Designing a nanobody against MazF3

The target is the mRNA interferase MazF3 from Actinomycetes: MRPIHAAHLDKTRLVLILTREIVRPHLNRVTVAPISSTIRGLSTEVPVGTANGLDHDSVISCDNIVTMPVAALGRHLGYLLPAQEEDLSAAIRAAFDLD

The starting binder is a nanobody of 118 residues: QVKLEESGGGLVQAGGSLRLSCAASGSTSSIRDVGWFRQAPGKEREFVADITWSTGSTYYADSVKGRFTIYRDNYKNTVYLQMNSLKPEDTAVYYCNADLKYSDDDYWGQGTQVTVSS

Backbone model:
């Protein structure tokens, strides 16, 4: 399952790890999607909440995917659930005009 | 709303120690984590350490592991950063930050200067 972490950048944020776990131990940077409590209802957003280890309803924002230093990752908070993986794939495809 | 007030900064010789304090007031039940960031002149602000408000679980940047200890007073809304074996590269303004459980908002103190001379 894809982990959700705190990320310590310009402030503390929540992020979903997108970089494949098999290669992640070999990299010093990681690609992530930020998690926001501002829900806009976009096709590029994936609903997440307490089932994922969060305090409240939020969205993964695939419009704001970034690559960051692994050293800026903080504590582990939870996971994206297997049932949510198809929603993530659709949101990423929408964010990058894929299909 | 949360208000944060830092104290404990100052001038210290390399190898010395300082303890920073961050006193939280206001809606402190809404806090998830309290932590410290630092910013040296001409550099971006970087994470130092944080502590989970409810559990006391700690997390440290690699650059300070083994030298700095973050802890909370069990009976106060105050978080401490004990800084040992200080180096000139630890010179920065240190900011306290509170991350919230139920919002993307966070709160910052005004900062306290730490200067480590060689």
């Amino acid at each position: 399952m894809r982990p959700i972490h705190a990320a310590h950048l310009d402030k503390t944020r929540l992020v979903l790890i997108l970089t494949r776990e098999i290669v992640r131990p070999h990299l010093n940077r990681v690609t992530v999607a930020p998690i926001s409590s501002t829900i806009r209802g976009l096709s590029t957003e994936v609903p997440v909440g307490t089932a994922n280890g969060l305090d409240h309803d939020s969205v993964i924002s695939c419009d704001n995917i970034v690559t960051m230093p692994v050293a800026a990752l903080g504590r582990h908070l939870g996971y994206l659930l297997p049932a949510q993986e198809e929603d993530l794939s659709a949101a990423i495809r929408a964010a990058f005009d894929l299909d | 709303q949360v208000k944060l007030e830092e104290s404990g900064g100052g001038l210290v010789q390399a190898g010395g120690s300082l303890r920073l304090s961050c006193a939280a007031s206001g809606s402190t039940s809404s806090i998830r984590d309290v932590g410290w960031f630092r910013q040296a002149p001409g550099k971006e602000r970087e994470f130092v350490a944080d502590i989970t408000w409810s559990t006391g679980s700690t997390y440290y940047a690699d650059s300070v592991k083994g030298r700095f200890t973050i802890y909370r007073d069990n009976y106060k809304n105050t978080v401490y950063l004990q800084m040992n074996s200080l180096k000139p590269e630890d010179t920065a303004v240190y900011y306290c930050n509170a991350d919230l459980k139920y919002s993307d908002d966070d709160y910052w103190g005004q900062g306290t200067q730490v200067t480590v001379s060689s």

The site includes the target's His8, Asp10 to Thr12, Ser36, Ser37, Asp55, His56 and Leu73 to Arg75, mostly in loops and strands. The binder meets it with its CDR loops and part of its framework. Numbering is sequential along each chain, and all mutations are in the binder. Structures and binding effects alike are computed rather than measured, so they may be mistaken.

Problem. Arg32 in CDR1 forms a salt bridge with target Asp55. In CDR2, Asp50 hydrogen-bonds to target His8 and pairs with Arg75, while Tyr59 bonds to the target's Leu73 backbone and lies against Gly74 and Arg75. What follows from Arg32 to Tyr, Asp50 to Glu and Tyr59 to Trp?

Solution. The variant is disfavored by the calculation and has no reliable pose. Losing the Arg32 charge may matter, but the mutations cannot be judged separately.

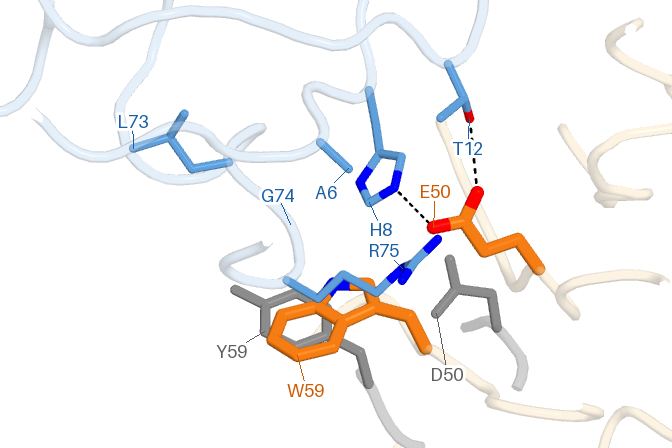
Tyr59 to Trp and Asp50 to Glu near target His8 and Arg75, with old side chains gray, new ones orange and target residues blue. In every panel, a dashed line is a polar contact in that particular model; the text goes by what most predictions agree on, which may be fewer bonds.

Problem. Thr58 in CDR2 only grazes target Arg75, and Tyr59 bonds to the target's Leu73 backbone. How do Thr58 to Glu and Tyr59 to Phe fare?

Solution. The modelled interface improves, making this the best design so far. Glu58 stays peripheral. Phe59 loses the hydrogen bond but rests against target His8, Leu73, Gly74 and Arg75, and framework Phe37 gains contact with target Lys11. Ring packing may matter more here than the hydroxyl, though Glu58 could contribute.

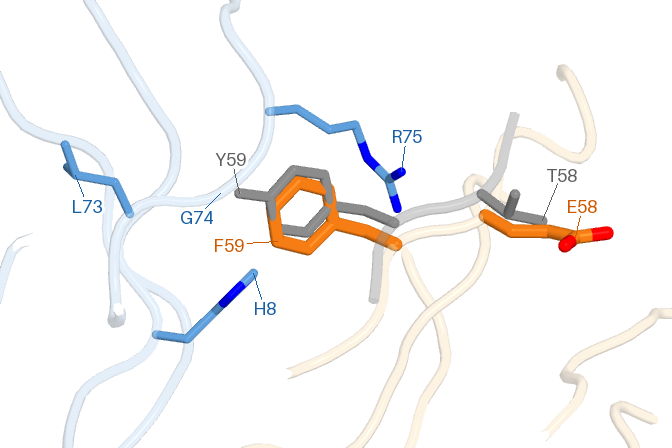
Tyr59 to Phe and Thr58 to Glu, with target His8, Leu73, Gly74 and Arg75.

Problem. Val34 in CDR1 has no lasting contact with the target. What does Val34 to Met do?

Solution. It is computed to be strongly unfavorable, with no dependable pose. Contacts do not explain this; the longer side chain may disturb the nanobody's own packing.

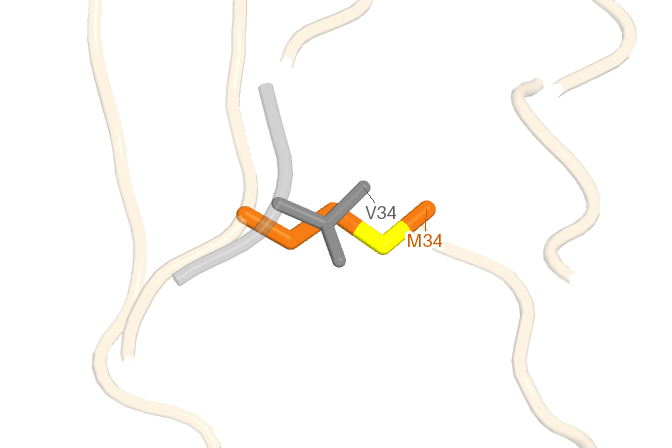
Val34 to Met, with no target residue close enough to draw.

Problem. Phe59 covers target His8 and Leu73 to Arg75, while Ser103 in CDR3 brushes target Ser37 and His56. What about Phe59 to Leu with Ser103 to Gly?

Solution. The modelled interface deteriorates sharply, and the binder cannot be placed with confidence. Leucine lacks the flat ring and glycine may loosen CDR3; either could be responsible.

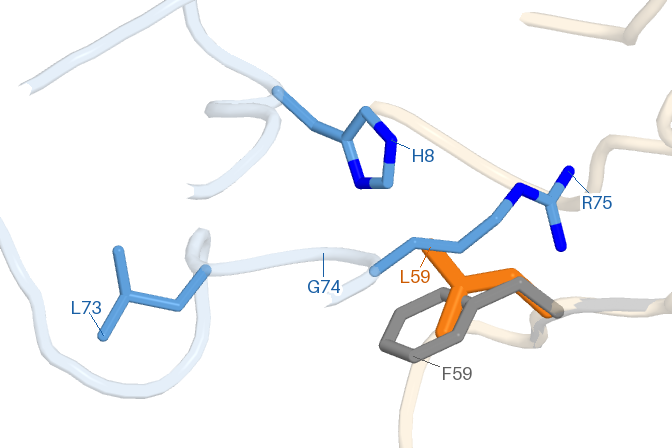
Phe59 to Leu, with target His8, Leu73, Gly74 and Arg75.

Problem. Ser57 in CDR2 hydrogen-bonds through its backbone to target Arg75. How does Ser57 to Arg fare?

Solution. The calculation strongly disfavors it, and no trustworthy pose emerges. A bulky positive side chain probably sits poorly beside the target's arginine.

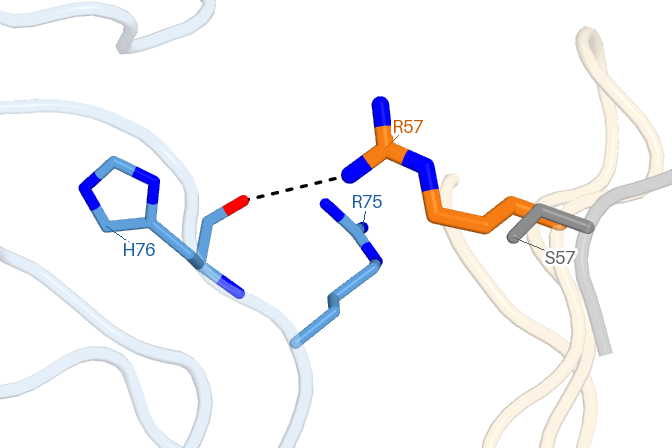
Ser57 to Arg, with target Arg75 and His76.

Problem. Asp33 in CDR1 forms a salt bridge with target Arg75, Phe59 covers the patch around target Gly74, and Asp99 in CDR3 rests on target Thr12. What comes of Asp33 to Ile, Phe59 to Trp and Asp99 to Met?

Solution. The combination is computed to be favorable and becomes the best design so far. Ile33 hardly reaches target Arg75, Trp59 lies on target His8, Gly74 and Arg75, and Met99 spans target Thr12, Arg13 and Leu14. Binder Thr52 now packs against target Arg75, and binder Asp50 bonds to target His8. Added nonpolar contact plausibly outweighs the lost salt bridge, although no single mutation can take the credit.

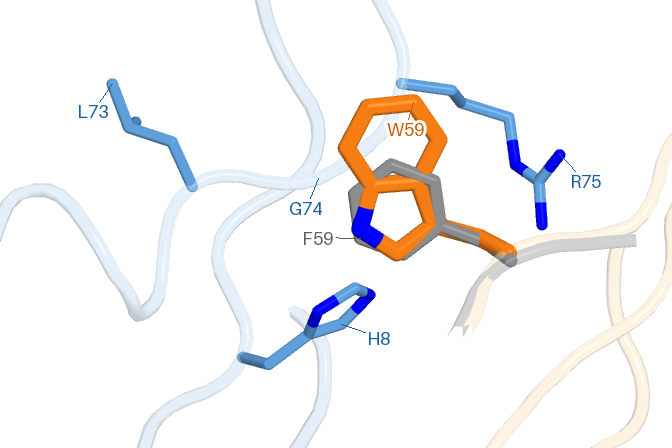
Phe59 to Trp, with target His8, Leu73, Gly74 and Arg75.

Problem. Trp59 lies on target His8, Gly74 and Arg75. What is the effect of Trp59 to Gly?

Solution. This variant is disfavored by the calculation. Gly59 scarcely meets target Arg75 and the pose shifts. Framework Phe47 moves from target His8 to Ala71 and Gly74, while framework Phe37 and Arg45 lose target Lys11 and Asp10, respectively. The large ring seems to hold the framework in register.

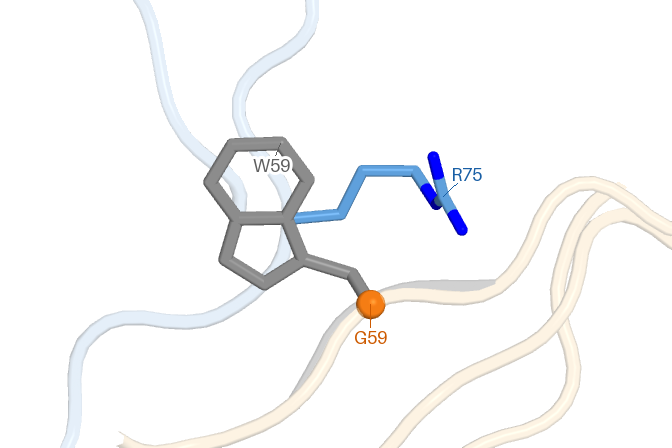
Trp59 to Gly, with target Arg75.

Problem. Thr52 in CDR2 packs against target Arg75. What happens with Thr52 to Asn?

Solution. The modelled interface deteriorates. Asn52 makes only glancing contact with target Arg75, suggesting that threonine's branched, methyl-bearing shape fits the arginine better than a polar amide.

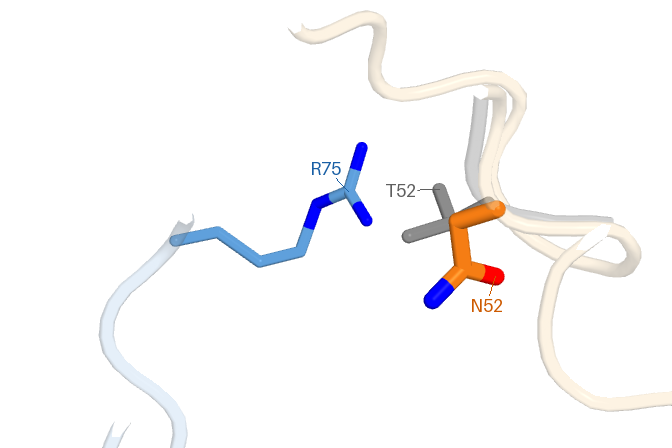
Thr52 to Asn, with target Arg75.

Problem. Trp59 covers its patch around target Gly74. In CDR3, Lys101 contacts target Asp55 and bonds through its backbone to His56, while Asp104 hydrogen-bonds to target Ser36, Ser37 and Thr38. What results from Trp59 to Thr, Lys101 to Thr and Asp104 to Asn?

Solution. The set is computed to be very unfavorable, leaving no credible pose. It removes the ring and a carboxylate well suited to accepting hydrogen bonds from hydroxyls, so several anchors may weaken together.

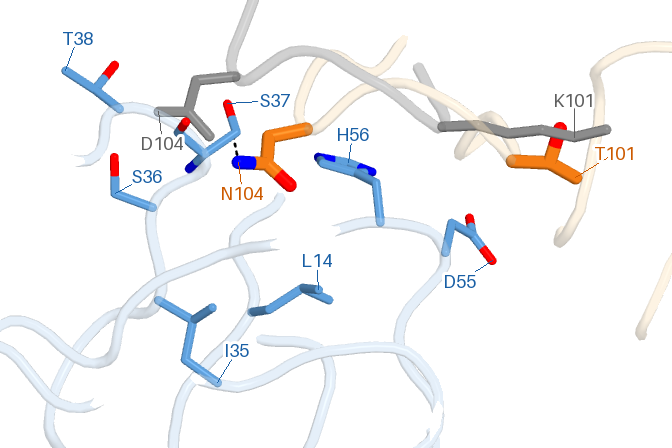
Asp104 to Asn and Lys101 to Thr, with target Ser36, Ser37, Thr38, Asp55 and His56.

Problem. Ser30 in CDR1 makes no steady contact with the target. What does Ser30 to Arg do?

Solution. It is favored by the calculation and is carried into the best design so far. Arg30 also stays clear of the target. Binder Tyr102 replaces Lys101 in packing on target Asp55, binder Asp50 loses its bond to target His8, and binder Met99 leaves target Arg13. These contacts do not explain the gain, which may be indirect.

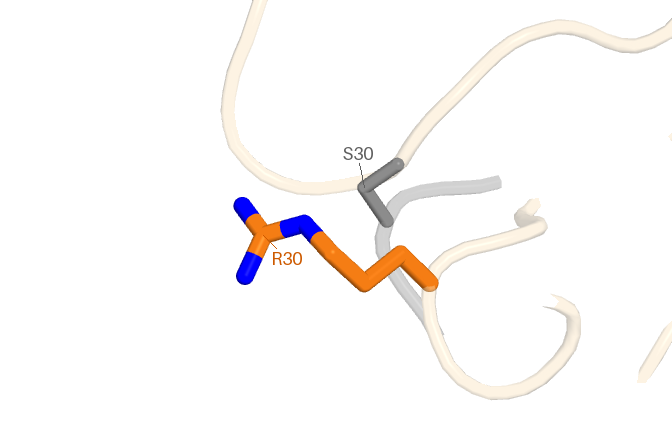
Ser30 to Arg, with no target residue near enough to show.

Problem. Arg32 pairs with target Asp55, and Ile51 in CDR2 grazes target Arg75. How do Arg32 to His and Ile51 to Thr fare?

Solution. The pair is computed to be unfavorable. His32 barely reaches target Asp55, Thr51 remains marginal, and binder Tyr102 slips from target Asp55 to His56. Shorter, mostly neutral histidine cannot sustain the salt bridge, a likely cause, though Thr51 may share the blame.

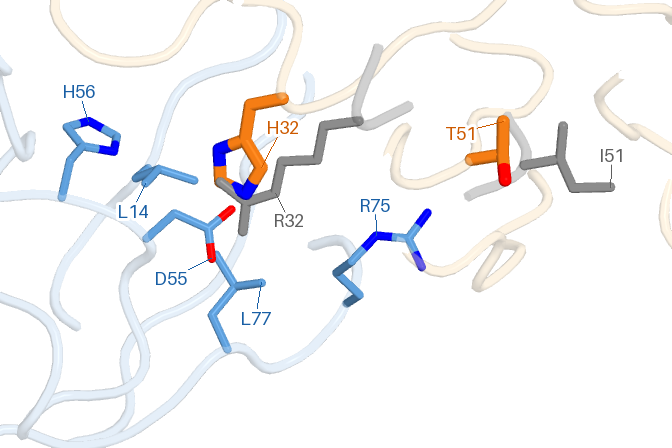
Arg32 to His and Ile51 to Thr, with target Asp55, His56 and Arg75.

Problem. Trp59 rests on target His8, Gly74 and Arg75, and Met99 now lightly touches target Thr12 and Leu14. What if both revert, Trp59 to Tyr and Met99 to Asp?

Solution. The modelled interface deteriorates greatly. Tyr59 keeps target Gly74 and Arg75 but misses His8, Asp99 has no stable contact, and binder Phe37 loses target Lys11. Nonpolar coverage appears valuable at one or both positions.

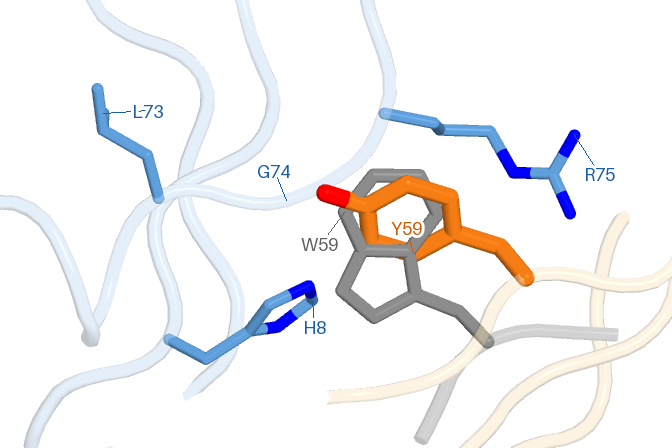
Trp59 to Tyr, with target His8, Leu73, Gly74 and Arg75.

Problem. Trp59 lies across target His8, Gly74 and Arg75. In CDR3, Tyr102 packs on target Asp55 and bonds to it through its backbone, and Ser103 skims target His56. What follows from Trp59 to Asp, Tyr102 to Ser and Ser103 to Arg?

Solution. The variant is heavily disfavored by the calculation, and its placement is uncertain. Losing both aromatic rings probably costs packing, though Arg103 may also interfere.

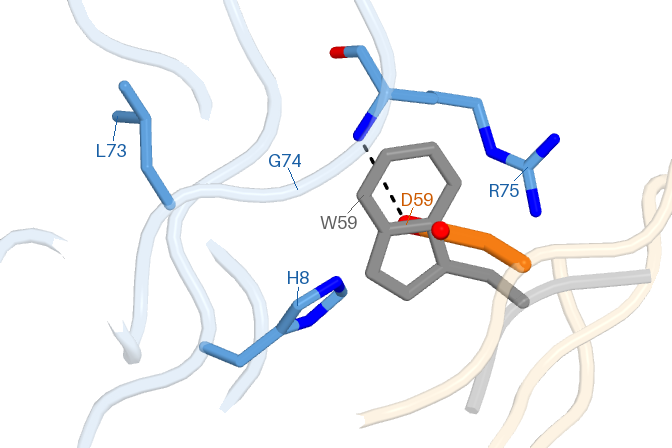
Trp59 to Asp, with target His8, Leu73, Gly74 and Arg75.

Problem. Ser57 still bonds through its backbone to target Arg75. How does Ser57 to Arg fare now, in a design carrying Arg30, Ile33, Trp59 and Met99?

Solution. Again it is computed to be strongly unfavorable. The backbone bond survives and contacts even appear elsewhere, so lost contacts are not the explanation. Repulsion from target Arg75 would fit both results.

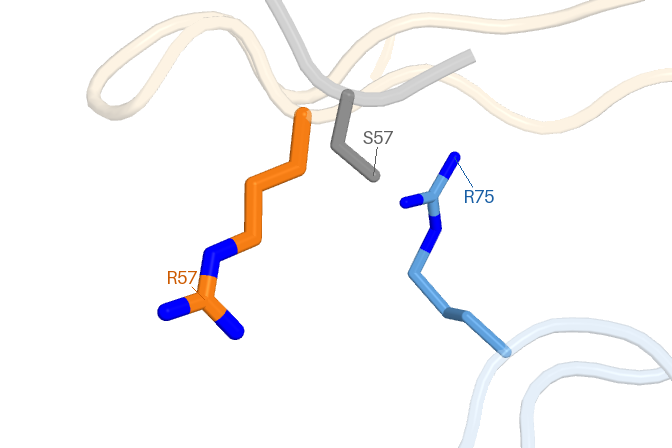
Ser57 to Arg, with target Arg75.

Problem. Thr52 packs against target Arg75, while Lys101 now only brushes target Asp55. What comes of Thr52 to Asp and Lys101 to Leu?

Solution. The modelled interface deteriorates markedly. Asp52 hardly touches target Arg75 despite its opposite charge, while Leu101 packs on target Leu14 and Asp55. As with asparagine, losing threonine's fit may hurt, as may removing a positive charge near the target's aspartate.

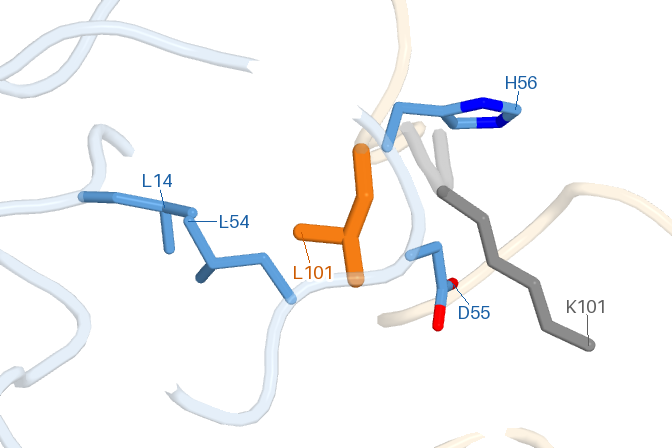
Lys101 to Leu, with target Leu14, Leu54, Asp55 and His56.

Problem. Binder Thr55 in CDR2 has no regular target contact, and Ser103 skims target His56. What about Thr55 to Asp with Ser103 to Thr?

Solution. The calculation favors this variant, and both mutations are kept. The binder's new Asp55 stays off the target, Thr103 lightly touches target Ser37 and His56, and binder Asp106 gains packing on target Lys11. Threonine may steady CDR3, but the contacts leave the cause unclear.

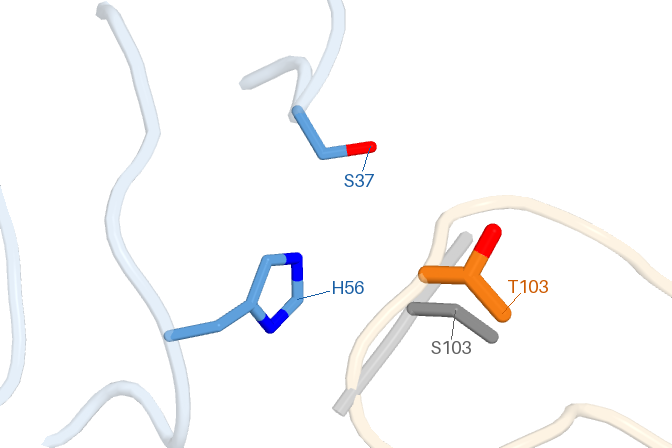
Ser103 to Thr, with target Ser37 and His56.

That last variant is the best design overall: QVKLEESGGGLVQAGGSLRLSCAASGSTSRIRIVGWFRQAPGKEREFVADITWSDGSEWYADSVKGRFTIYRDNYKNTVYLQMNSLKPEDTAVYYCNAMLKYTDDDYWGQGTQVTVSS

It differs from the start by Arg30, Ile33, Asp55, Glu58, Trp59, Met99 and Thr103. The calculation favors it by a wide margin over the start, with moderate confidence in the predicted interface.

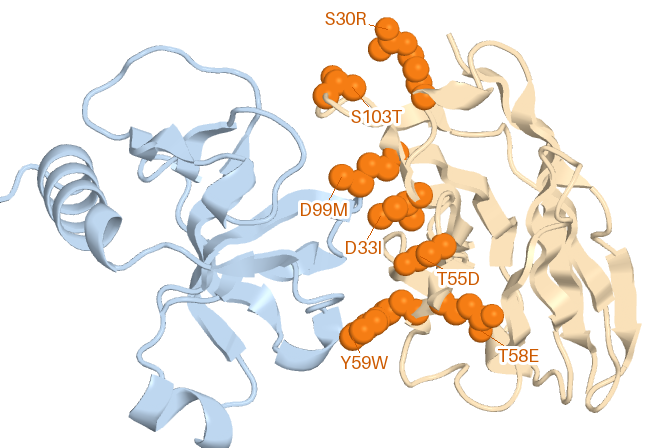
The final complex, with the target pale blue, the binder pale orange and the side chains that differ from the start as orange spheres.

Against MazF3, the predictions favor a large aromatic residue at binder position 59, covering target His8, Gly74 and Arg75. Around that target arginine they favor the binder's Thr52 for packing and a small Ser57, with Asp50 supplying a salt bridge. Evidence from combined mutations also supports a nonpolar Met99 against target Thr12 and Leu14, positive Arg32 facing target Asp55, and acidic Asp104 bonding to target Ser36 and Ser37.

Binder Tyr102 adds packing on target Asp55. The binder's Phe37, Arg45, Phe47, Asp106 and Trp108 hold target His8, Asp10 and Lys11, though these binder positions are never varied. Away from the interface, the predictions favor Arg30 and keeping Val34. They argue against arginine at 57, methionine at 34, asparagine or aspartate at 52, and giving up the ring at 59.